Reshaping a minibinder against an Enterobacteriaceae tail fiber protein

The starting design was a helical minibinder of 69 residues that laid its third and fourth helices across the strands and adjoining loops of its target, a tail fiber protein from Enterobacteriaceae. All structures and binding changes described here are computational predictions, not observations.

Target sequence, possibly a single domain: MQNKTQDSTTTQKGIVQLTSSRVSESETLAATAKAAAMNYADIVALQGKTNDATTTNKGIIRVSDSRTSTESGVAASSLAASQNYSDMKGLFGQCGMKSRNLGVVYTNSQSFAIFVSVNAVLSDGSSFLSANVNVDGNSANFRGSQTTNLAGQRATIAFMVPAGATYIVQQFSGTVSDVTWVEVDKK

Starting binder: SNREFYNFLMKKPGSKLKKFMKENYPDFDVDAPGSKKELAEIMEAYMNKHGAQFQKDMQDFNADQARRQ

Backbone model:
């Protein structure tokens, strides 16, 4: 014996009252089409806030650990920034004596510039130190000055070597002794 | 020695080095070395003008000297 005019429940057919509330917890009210339409409108508005970011519009953006990307639509990570900071701190961050020789060509194989300082005792007043640094076919000399009239004096030369450059330190005239070769490079 | 090194350079691409010396050191006899100071200055001037070639020549010279060892 079914009562066709009784109130509905989750277990019984009957008459149902409508609500446009989107926050009702009732199990005995039915949602109106208006309540559903209001929910859909909010979903559409939220979808509009989740478009990809551009340089002119707010949106969702991808994060990259790349330190070399030229992509303008991607945010740099804090890791990429931290790695750049670490390299900056390490520039010219270590100093050491080298077993290097005058008249020998060397290459700065680091990705950063280095500093080179060489000193030696020169045999006569016509002797001097000079260096040549070559970057992609472009070269320049540096001179370690001394007087040309005084034998046995110490000459010193100091210069920068760009990344990937080749360099040579050469005595001209005479002989050298007591050579000290120092490089300051990236840690 | 520096004289031996100078003679090595003067034999190797002689026309370029001789032209440079004639343009920059007209009183120097290009077929014989001058004073030790003058020779040293000329060789540094060559290195300054032709640094890549100078470095190559030094590599070749050092390799030849090591082979004669």
């Amino acid at each position: 014996m079914q009562n066709k005019t009784q109130d509905s429940t989750t277990t019984q057919k009957g008459i149902v009252q409508l609500t446009s509330s989107r926050v009702s917890e009732s199990e005995t009210l039915a949602a109106t089409a208006k309540a559903a339409a209001m929910n859909y409108a909010d979903i559409v508005a939220l979808q509009g806030k989740t478009n990809d970011a551009t340089t002119t519009n707010k949106g969702i953006i991808r994060v990259s650990d790349s330190r070399t990307s030229t992509e303008s639509g991607v945010a740099a990570s804090s890791l990429a920034a931290s790695q750049n900071y670490s390299d900056m701190k390490g520039l010219f961050g270590q100093c050491g004596m080298k077993s290097r020789n005058l008249g020998v060509v060397y290459t700065n194989s680091q990705s950063f510039a280095i500093f080179v300082s060489v000193n030696a005792v020169l045999s006569d007043g016509s002797s001097f130190l000079s260096a040549n640094v070559n970057v992609d076919g472009n070269s320049a000399n540096f001179r370690g000055s001394q007087t040309t009239n005084l034998a046995g004096q110490r000459a010193t030369i100091a210069f920068m070597v760009p990344a990937g450059a080749t360099y040579i330190v050469q005595q001209f005239s005479g002989t050298v002794s007591d050579v000290t070769w120092v490089e300051v490079d990236k840690k | 020695s520096n004289r031996e090194f100078y003679n090595f350079l003067m034999k190797k691409p002689g026309s370029k080095l001789k032209k440079f010396m004639k343009e920059n050191y007209p009183d120097f006899d290009v077929d014989a070395p001058g004073s030790k100071k003058e020779l040293a200055e000329i060789m540094e001037a060559y290195m300054n003008k032709h640094g890549a070639q100078f470095q190559k020549d030094m590599q070749d010279f050092n390799a030849d000297q090591a082979r004669r060892q």

Residues numbered above 100 belong to the target, and the rest to the binder. From helix 3, A40, M43, E44 and M47 gathered around the target's F172, with E41 and E44 forming salt bridges to R143. From helix 4, F54, Q55 and M58 rested on I168, while Q59 and N62 reached the loop carrying G103 and V105. Each mutant was made from, and compared with, the best design so far, the incumbent.

A40G+E44A was predicted to be severely damaging, and no reliable binding arrangement emerged. Both helix 3 residues had lain against the target's F128 and F172, and E44 had also hydrogen bonded to S130 and paired with R143. Trimming them probably removed packing and polar anchoring together, and glycine may have loosened the helix too.

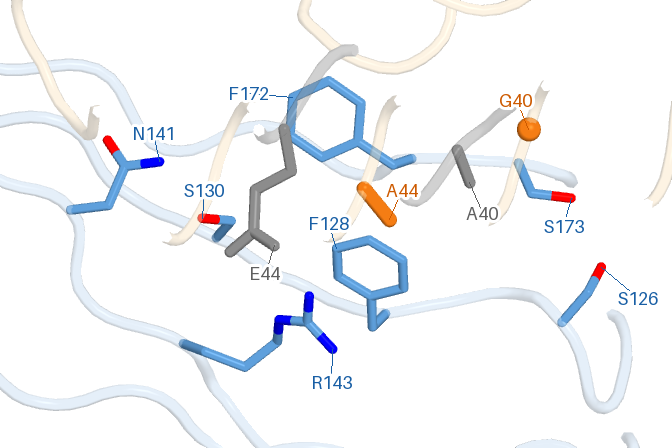
A40G+E44A laid onto the earlier pose near F128, R143 and F172, with old side chains gray, new ones orange and target residues blue. In every panel, a dashed line is a polar contact in that particular model; some don't hold up in repeat predictions, and the text doesn't count them.

With Q55P, the modelled interface deteriorated. The helix 4 glutamine had hydrogen bonded to both side chain and backbone of N132 and T166. Proline still touched V105 and I168 but made none of those bonds, and M58 came away from I168. The lost amide is a likely cause, along with the strain proline puts on a helix.

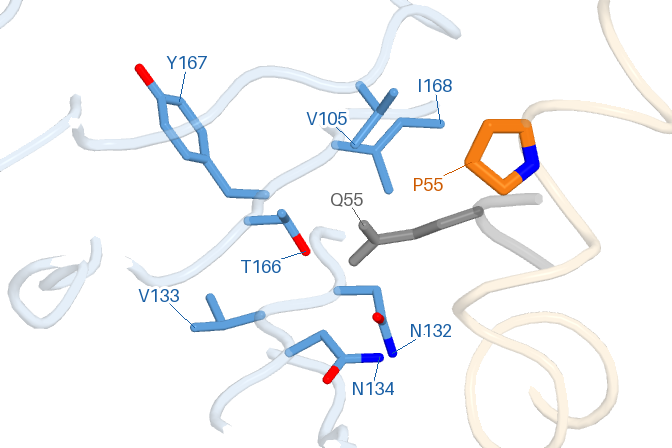
Q55P beside the target's V105, N132, T166 and I168.

A52Y+N62Y brought a large predicted loss, leaving the binder without a dependable placement. A52 had only grazed N132, N134 and S139, while N62, farther along helix 4, had hydrogen bonded to the backbone of G103. A bulky ring might have crowded the first site or disrupted the second.

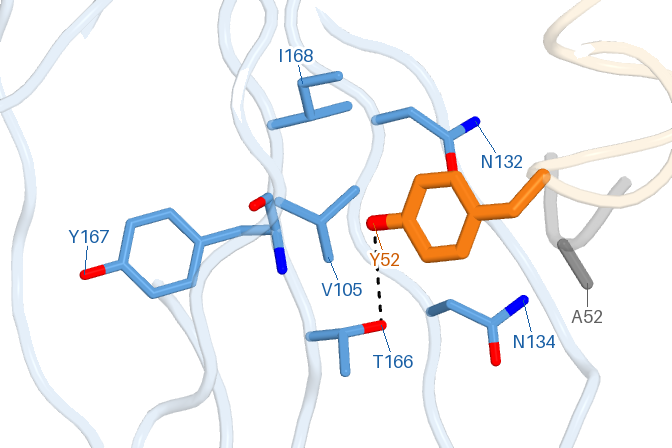
A52Y with the target's N132, N134 and T166.

E44W on its own was predicted to be severely damaging. No trustworthy complex was obtained, but the glutamate had fitted against F128 and F172 while bonding to S130 and R143. Aromatic neighbours might seem to invite tryptophan, yet the site probably needed something slimmer with a polar tip.

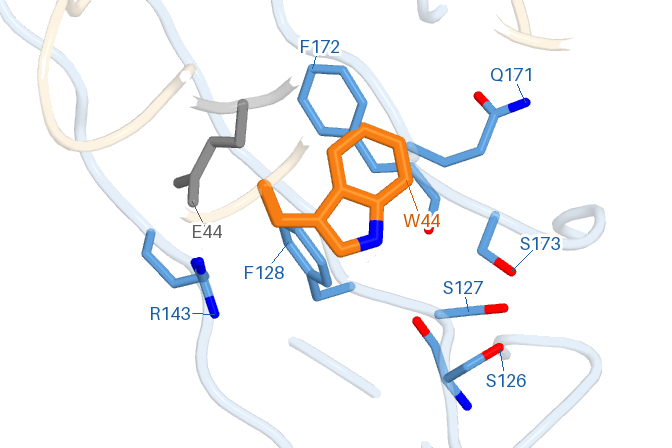
E44W laid onto the earlier pose near F128, R143 and F172.

For M47K+N48T+A52R+M58S, the modelled interface deteriorated badly and the binder's position became uncertain. M47 had spread across S130, A131, N132, N141 and F172, N48 had hydrogen bonded to the backbone of N141, and M58 had covered G103 and I168. Burying a lysine at 47 could be costly, although any of the changes, including arginine at the lightly engaged position 52, might have contributed.

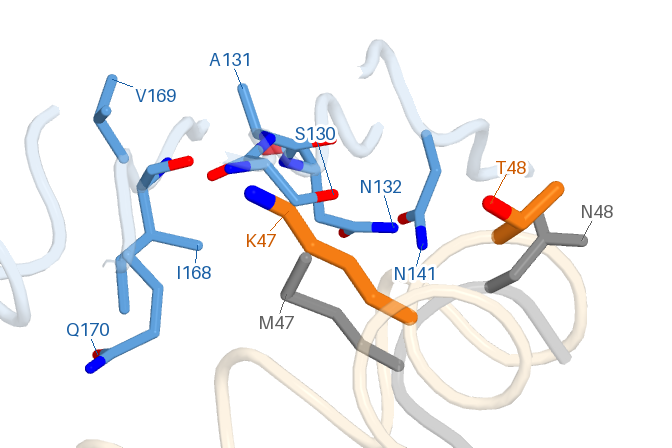
M47K+N48T laid onto the earlier pose near S130, N132 and N141.

N7D gave a predicted gain and became the incumbent. Neither asparagine nor aspartate at this helix 1 position made a lasting contact with the target. Elsewhere, the K36 salt bridge to D124 disappeared, as did hydrogen bonds from E44 and N48 to N141. The contacts do not explain the gain.

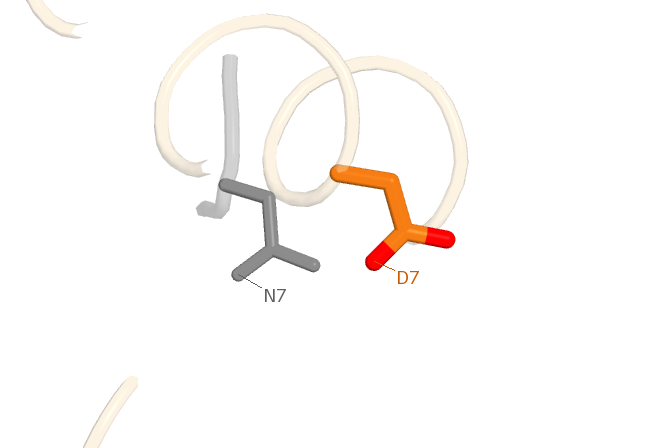
N7D, with no target residue close enough to be drawn.

Y6S+A40V was predicted to be very damaging, with no settled binding geometry. Y6 in helix 1 had no persistent target contact, whereas A40 sat against F172. Branched valine may have fitted poorly there, or losing the tyrosine may have disturbed the binder's own fold.

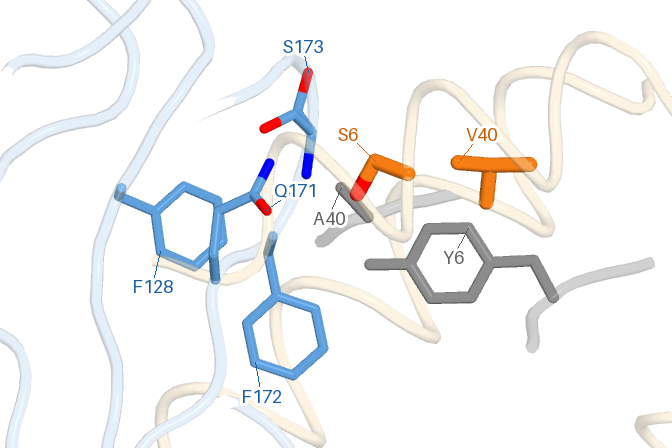
Y6S+A40V laid onto the earlier pose near F128, F172 and S173.

K16T+K37A was predicted to be advantageous and was carried forward with N7D. K16 in helix 2 had no steady contact and K37 in helix 3 had only brushed S126; neither replacement engaged the target. However, E44 now hydrogen bonded to N141 through both backbone and side chain, and the G51 backbone bonded to S139. Removing positive charge may have helped indirectly, but neither change can be credited alone.

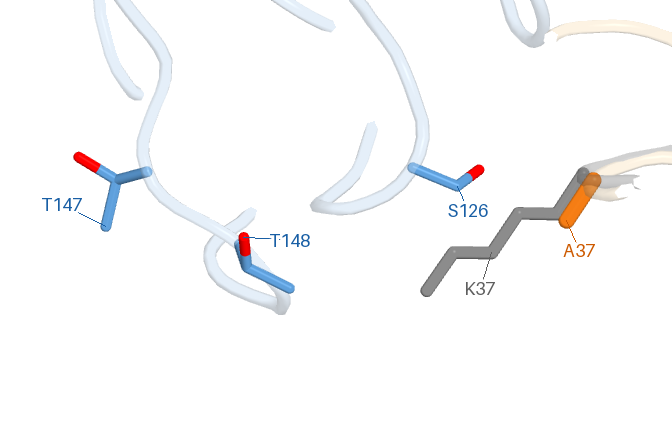
K37A near the target's S126, T147 and T148.

N2T+M43V+M47H+G51Q produced a large predicted loss and no credible docking arrangement. N2, M43 and M47 had all leaned on F172, so the mutant altered that ring's surroundings from several sides. It also put a long side chain at 51, where the backbone had come close enough to bond to S139. Either disturbance could have been enough.

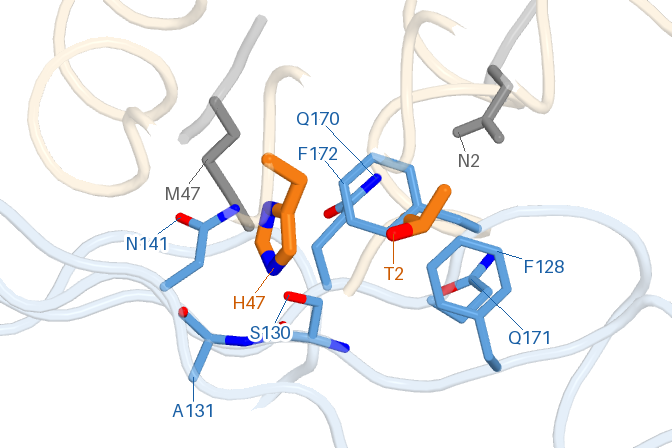
N2T+M47H laid onto the earlier pose near S130, N141 and F172.

After A52V+M58E, the modelled interface deteriorated sharply, even though new contacts formed. V52 touched G137, and E58 stayed on I168 and hydrogen bonded to Q170, while giving up methionine's contact with G103. Meanwhile G51 lost its bond to S139, and Q55 its bond to the T166 backbone. Valine may have displaced helix 4, or a carboxylate may have suited the greasy I168 poorly.

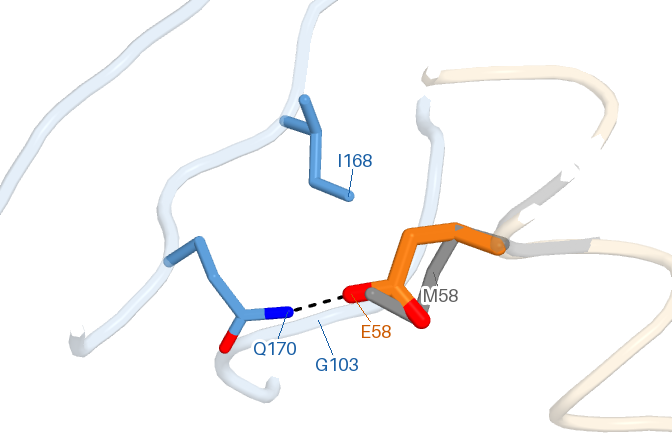
M58E with the target's G103, I168 and Q170.

N2F+A40L+E41D+N62T was predicted to be highly damaging, and the complex could not be modelled with confidence. N2 and A40, both against F172, grew larger. E41, which had reached F128 and R143, grew shorter, and N62 lost the amide that had bonded to G103. Crowding and lost reach were both plausible explanations.

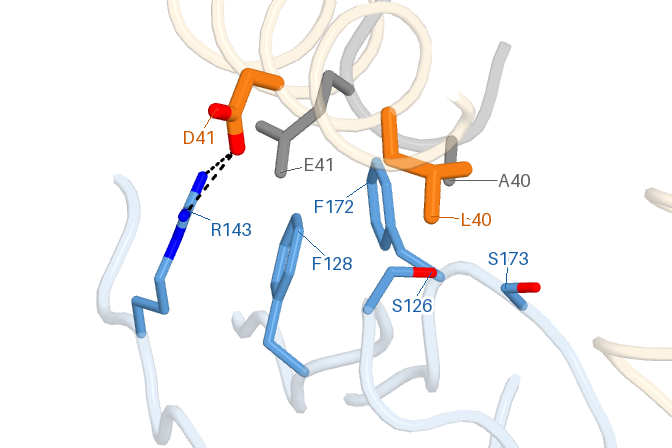
A40L+E41D near the target's F128, R143 and F172.

A large predicted loss followed A40M+Q59L, with no reliable placement on the target. A40 had nestled against F172 and S173, and Q59 against V105. Leucine would seem a reasonable partner for valine, which casts suspicion on the longer side chain at 40, though that change was never tested alone.

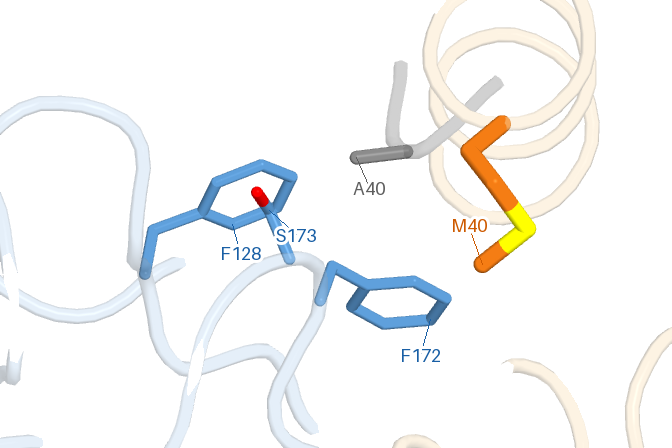
A40M laid onto the earlier pose near F128, F172 and S173.

N48L was predicted to be damaging. Leucine lay against N141 as asparagine had, but the neighbouring hydrogen bonds from E44 to N141 and from G51 to S139 disappeared. A nonpolar group at this polar edge may have shifted the end of helix 3 enough to break them.

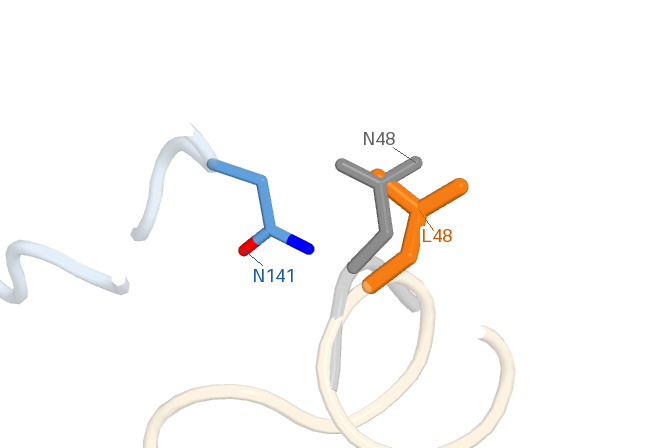
N48L beside the target's N141.

With N2Q+M43L+G51A+A52E, the modelled interface deteriorated greatly and no convincing binding mode remained. The changes at 2 and 43 were chemically mild, but both residues had touched F172. The others added bulk and charge where helix 4 ran close to S139 and N134. That stretch may have had little room to spare, although the effects could not be separated.

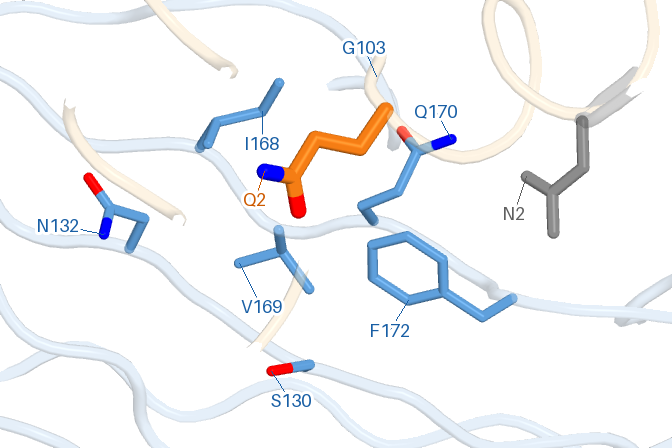
N2Q laid onto the earlier pose near Q170 and F172.

F54L led to a predicted loss. The helix 4 phenylalanine had rested on F172, whereas leucine only skimmed Q170. Hydrogen bonds from E44 to N141, M47 to N132 and G51 to S139 also vanished. Hydrophobicity alone was evidently insufficient, and the ring's reach and flat face probably helped seat the neighbouring residues.

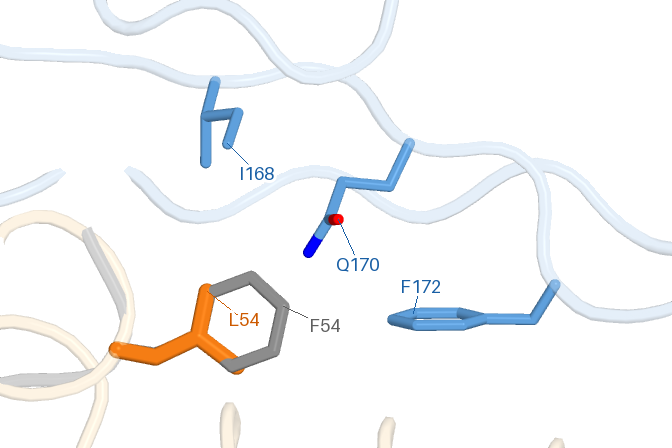
F54L with the target's I168, Q170 and F172.

E38K+E44Q+M47F+R68S was predicted to be advantageous and became the incumbent. Positions 38 and 68 made no steady target contact before or after. Q44 kept the packing on F128 and F172 and the hydrogen bond to S130, but no longer bonded to N141, and the salt bridges from 41 and 44 to R143 were gone. F47 still covered S130, A131, N132 and F172, trading N141 and a backbone bond to N132 for contact with I168 and Q170.

Around them, N2 hydrogen bonded to the F172 backbone, the N48 backbone bonded to N141, and A52 settled onto N134. Better packing by the new ring is an attractive explanation, but no mutant isolated it.

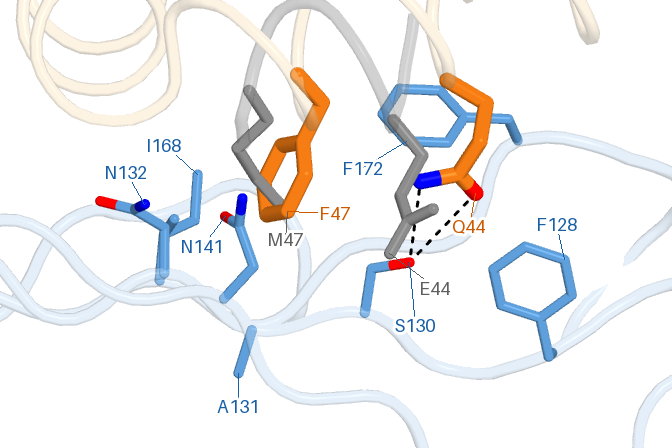
E44Q+M47F among the target's F128, S130, I168 and F172.

Q44N+Q55D was predicted to be severely damaging, leaving no dependable complex. Each change shortened a side chain by a methylene. Q44 had reached S130, while Q55 had bonded to N132 and T166 and lain along V105, Y167 and I168. The shorter residues probably fell short of their partners, and aspartate could not donate hydrogen bonds to backbone carbonyls as glutamine can.

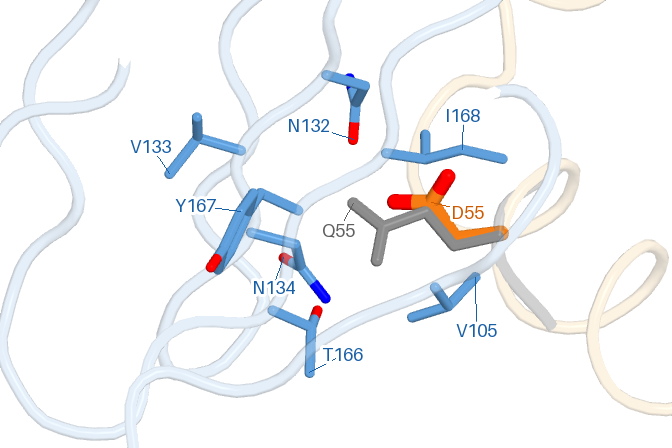
Q44N+Q55D, showing the change at 55 laid onto the earlier pose near N132, T166 and I168.

The best design overall therefore carried N7D+K16T+K37A+E38K+E44Q+M47F+R68S. It showed a large predicted gain over the start, and its interface was modelled with confidence.

Final binder: SNREFYDFLMKKPGSTLKKFMKENYPDFDVDAPGSKAKLAEIMQAYFNKHGAQFQKDMQDFNADQARSQ

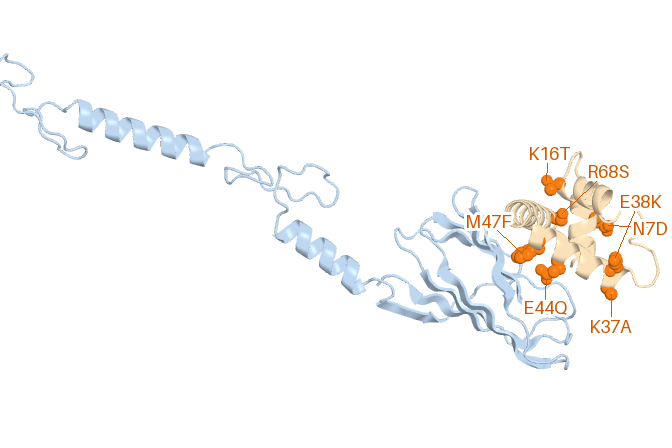
The whole final complex, with the target pale blue, the binder pale orange and side chains that differ from the start as orange spheres.

Taken together, the predictions favored a binder that covered the target's F172 and I168 with hydrophobic side chains and met the adjoining strands with well-placed polar groups. Phenylalanine was preferred to leucine at 54, and methionine or phenylalanine served at 47, supported by M43 and M58. Position 44 suited a long, slim polar residue reaching S130, either glutamate or glutamine, and the salt bridges to R143 appeared dispensable. Glutamine at 55 supplied the hydrogen bonds to N132 and T166, and asparagine was preferred beside N141 at 48.

The predictions argued against tryptophan at 44, proline at 55 and leucine at 48 or 54. More tentatively, because these changes came in combinations, they favored keeping A40, G51 and A52, preserving side chain length at 44 and 55, keeping charge away from 47 and 58, and retaining N62 for the G103 backbone. Some predicted gains came from positions with little or no target contact, so those also deserve exploring once the central contacts are in place.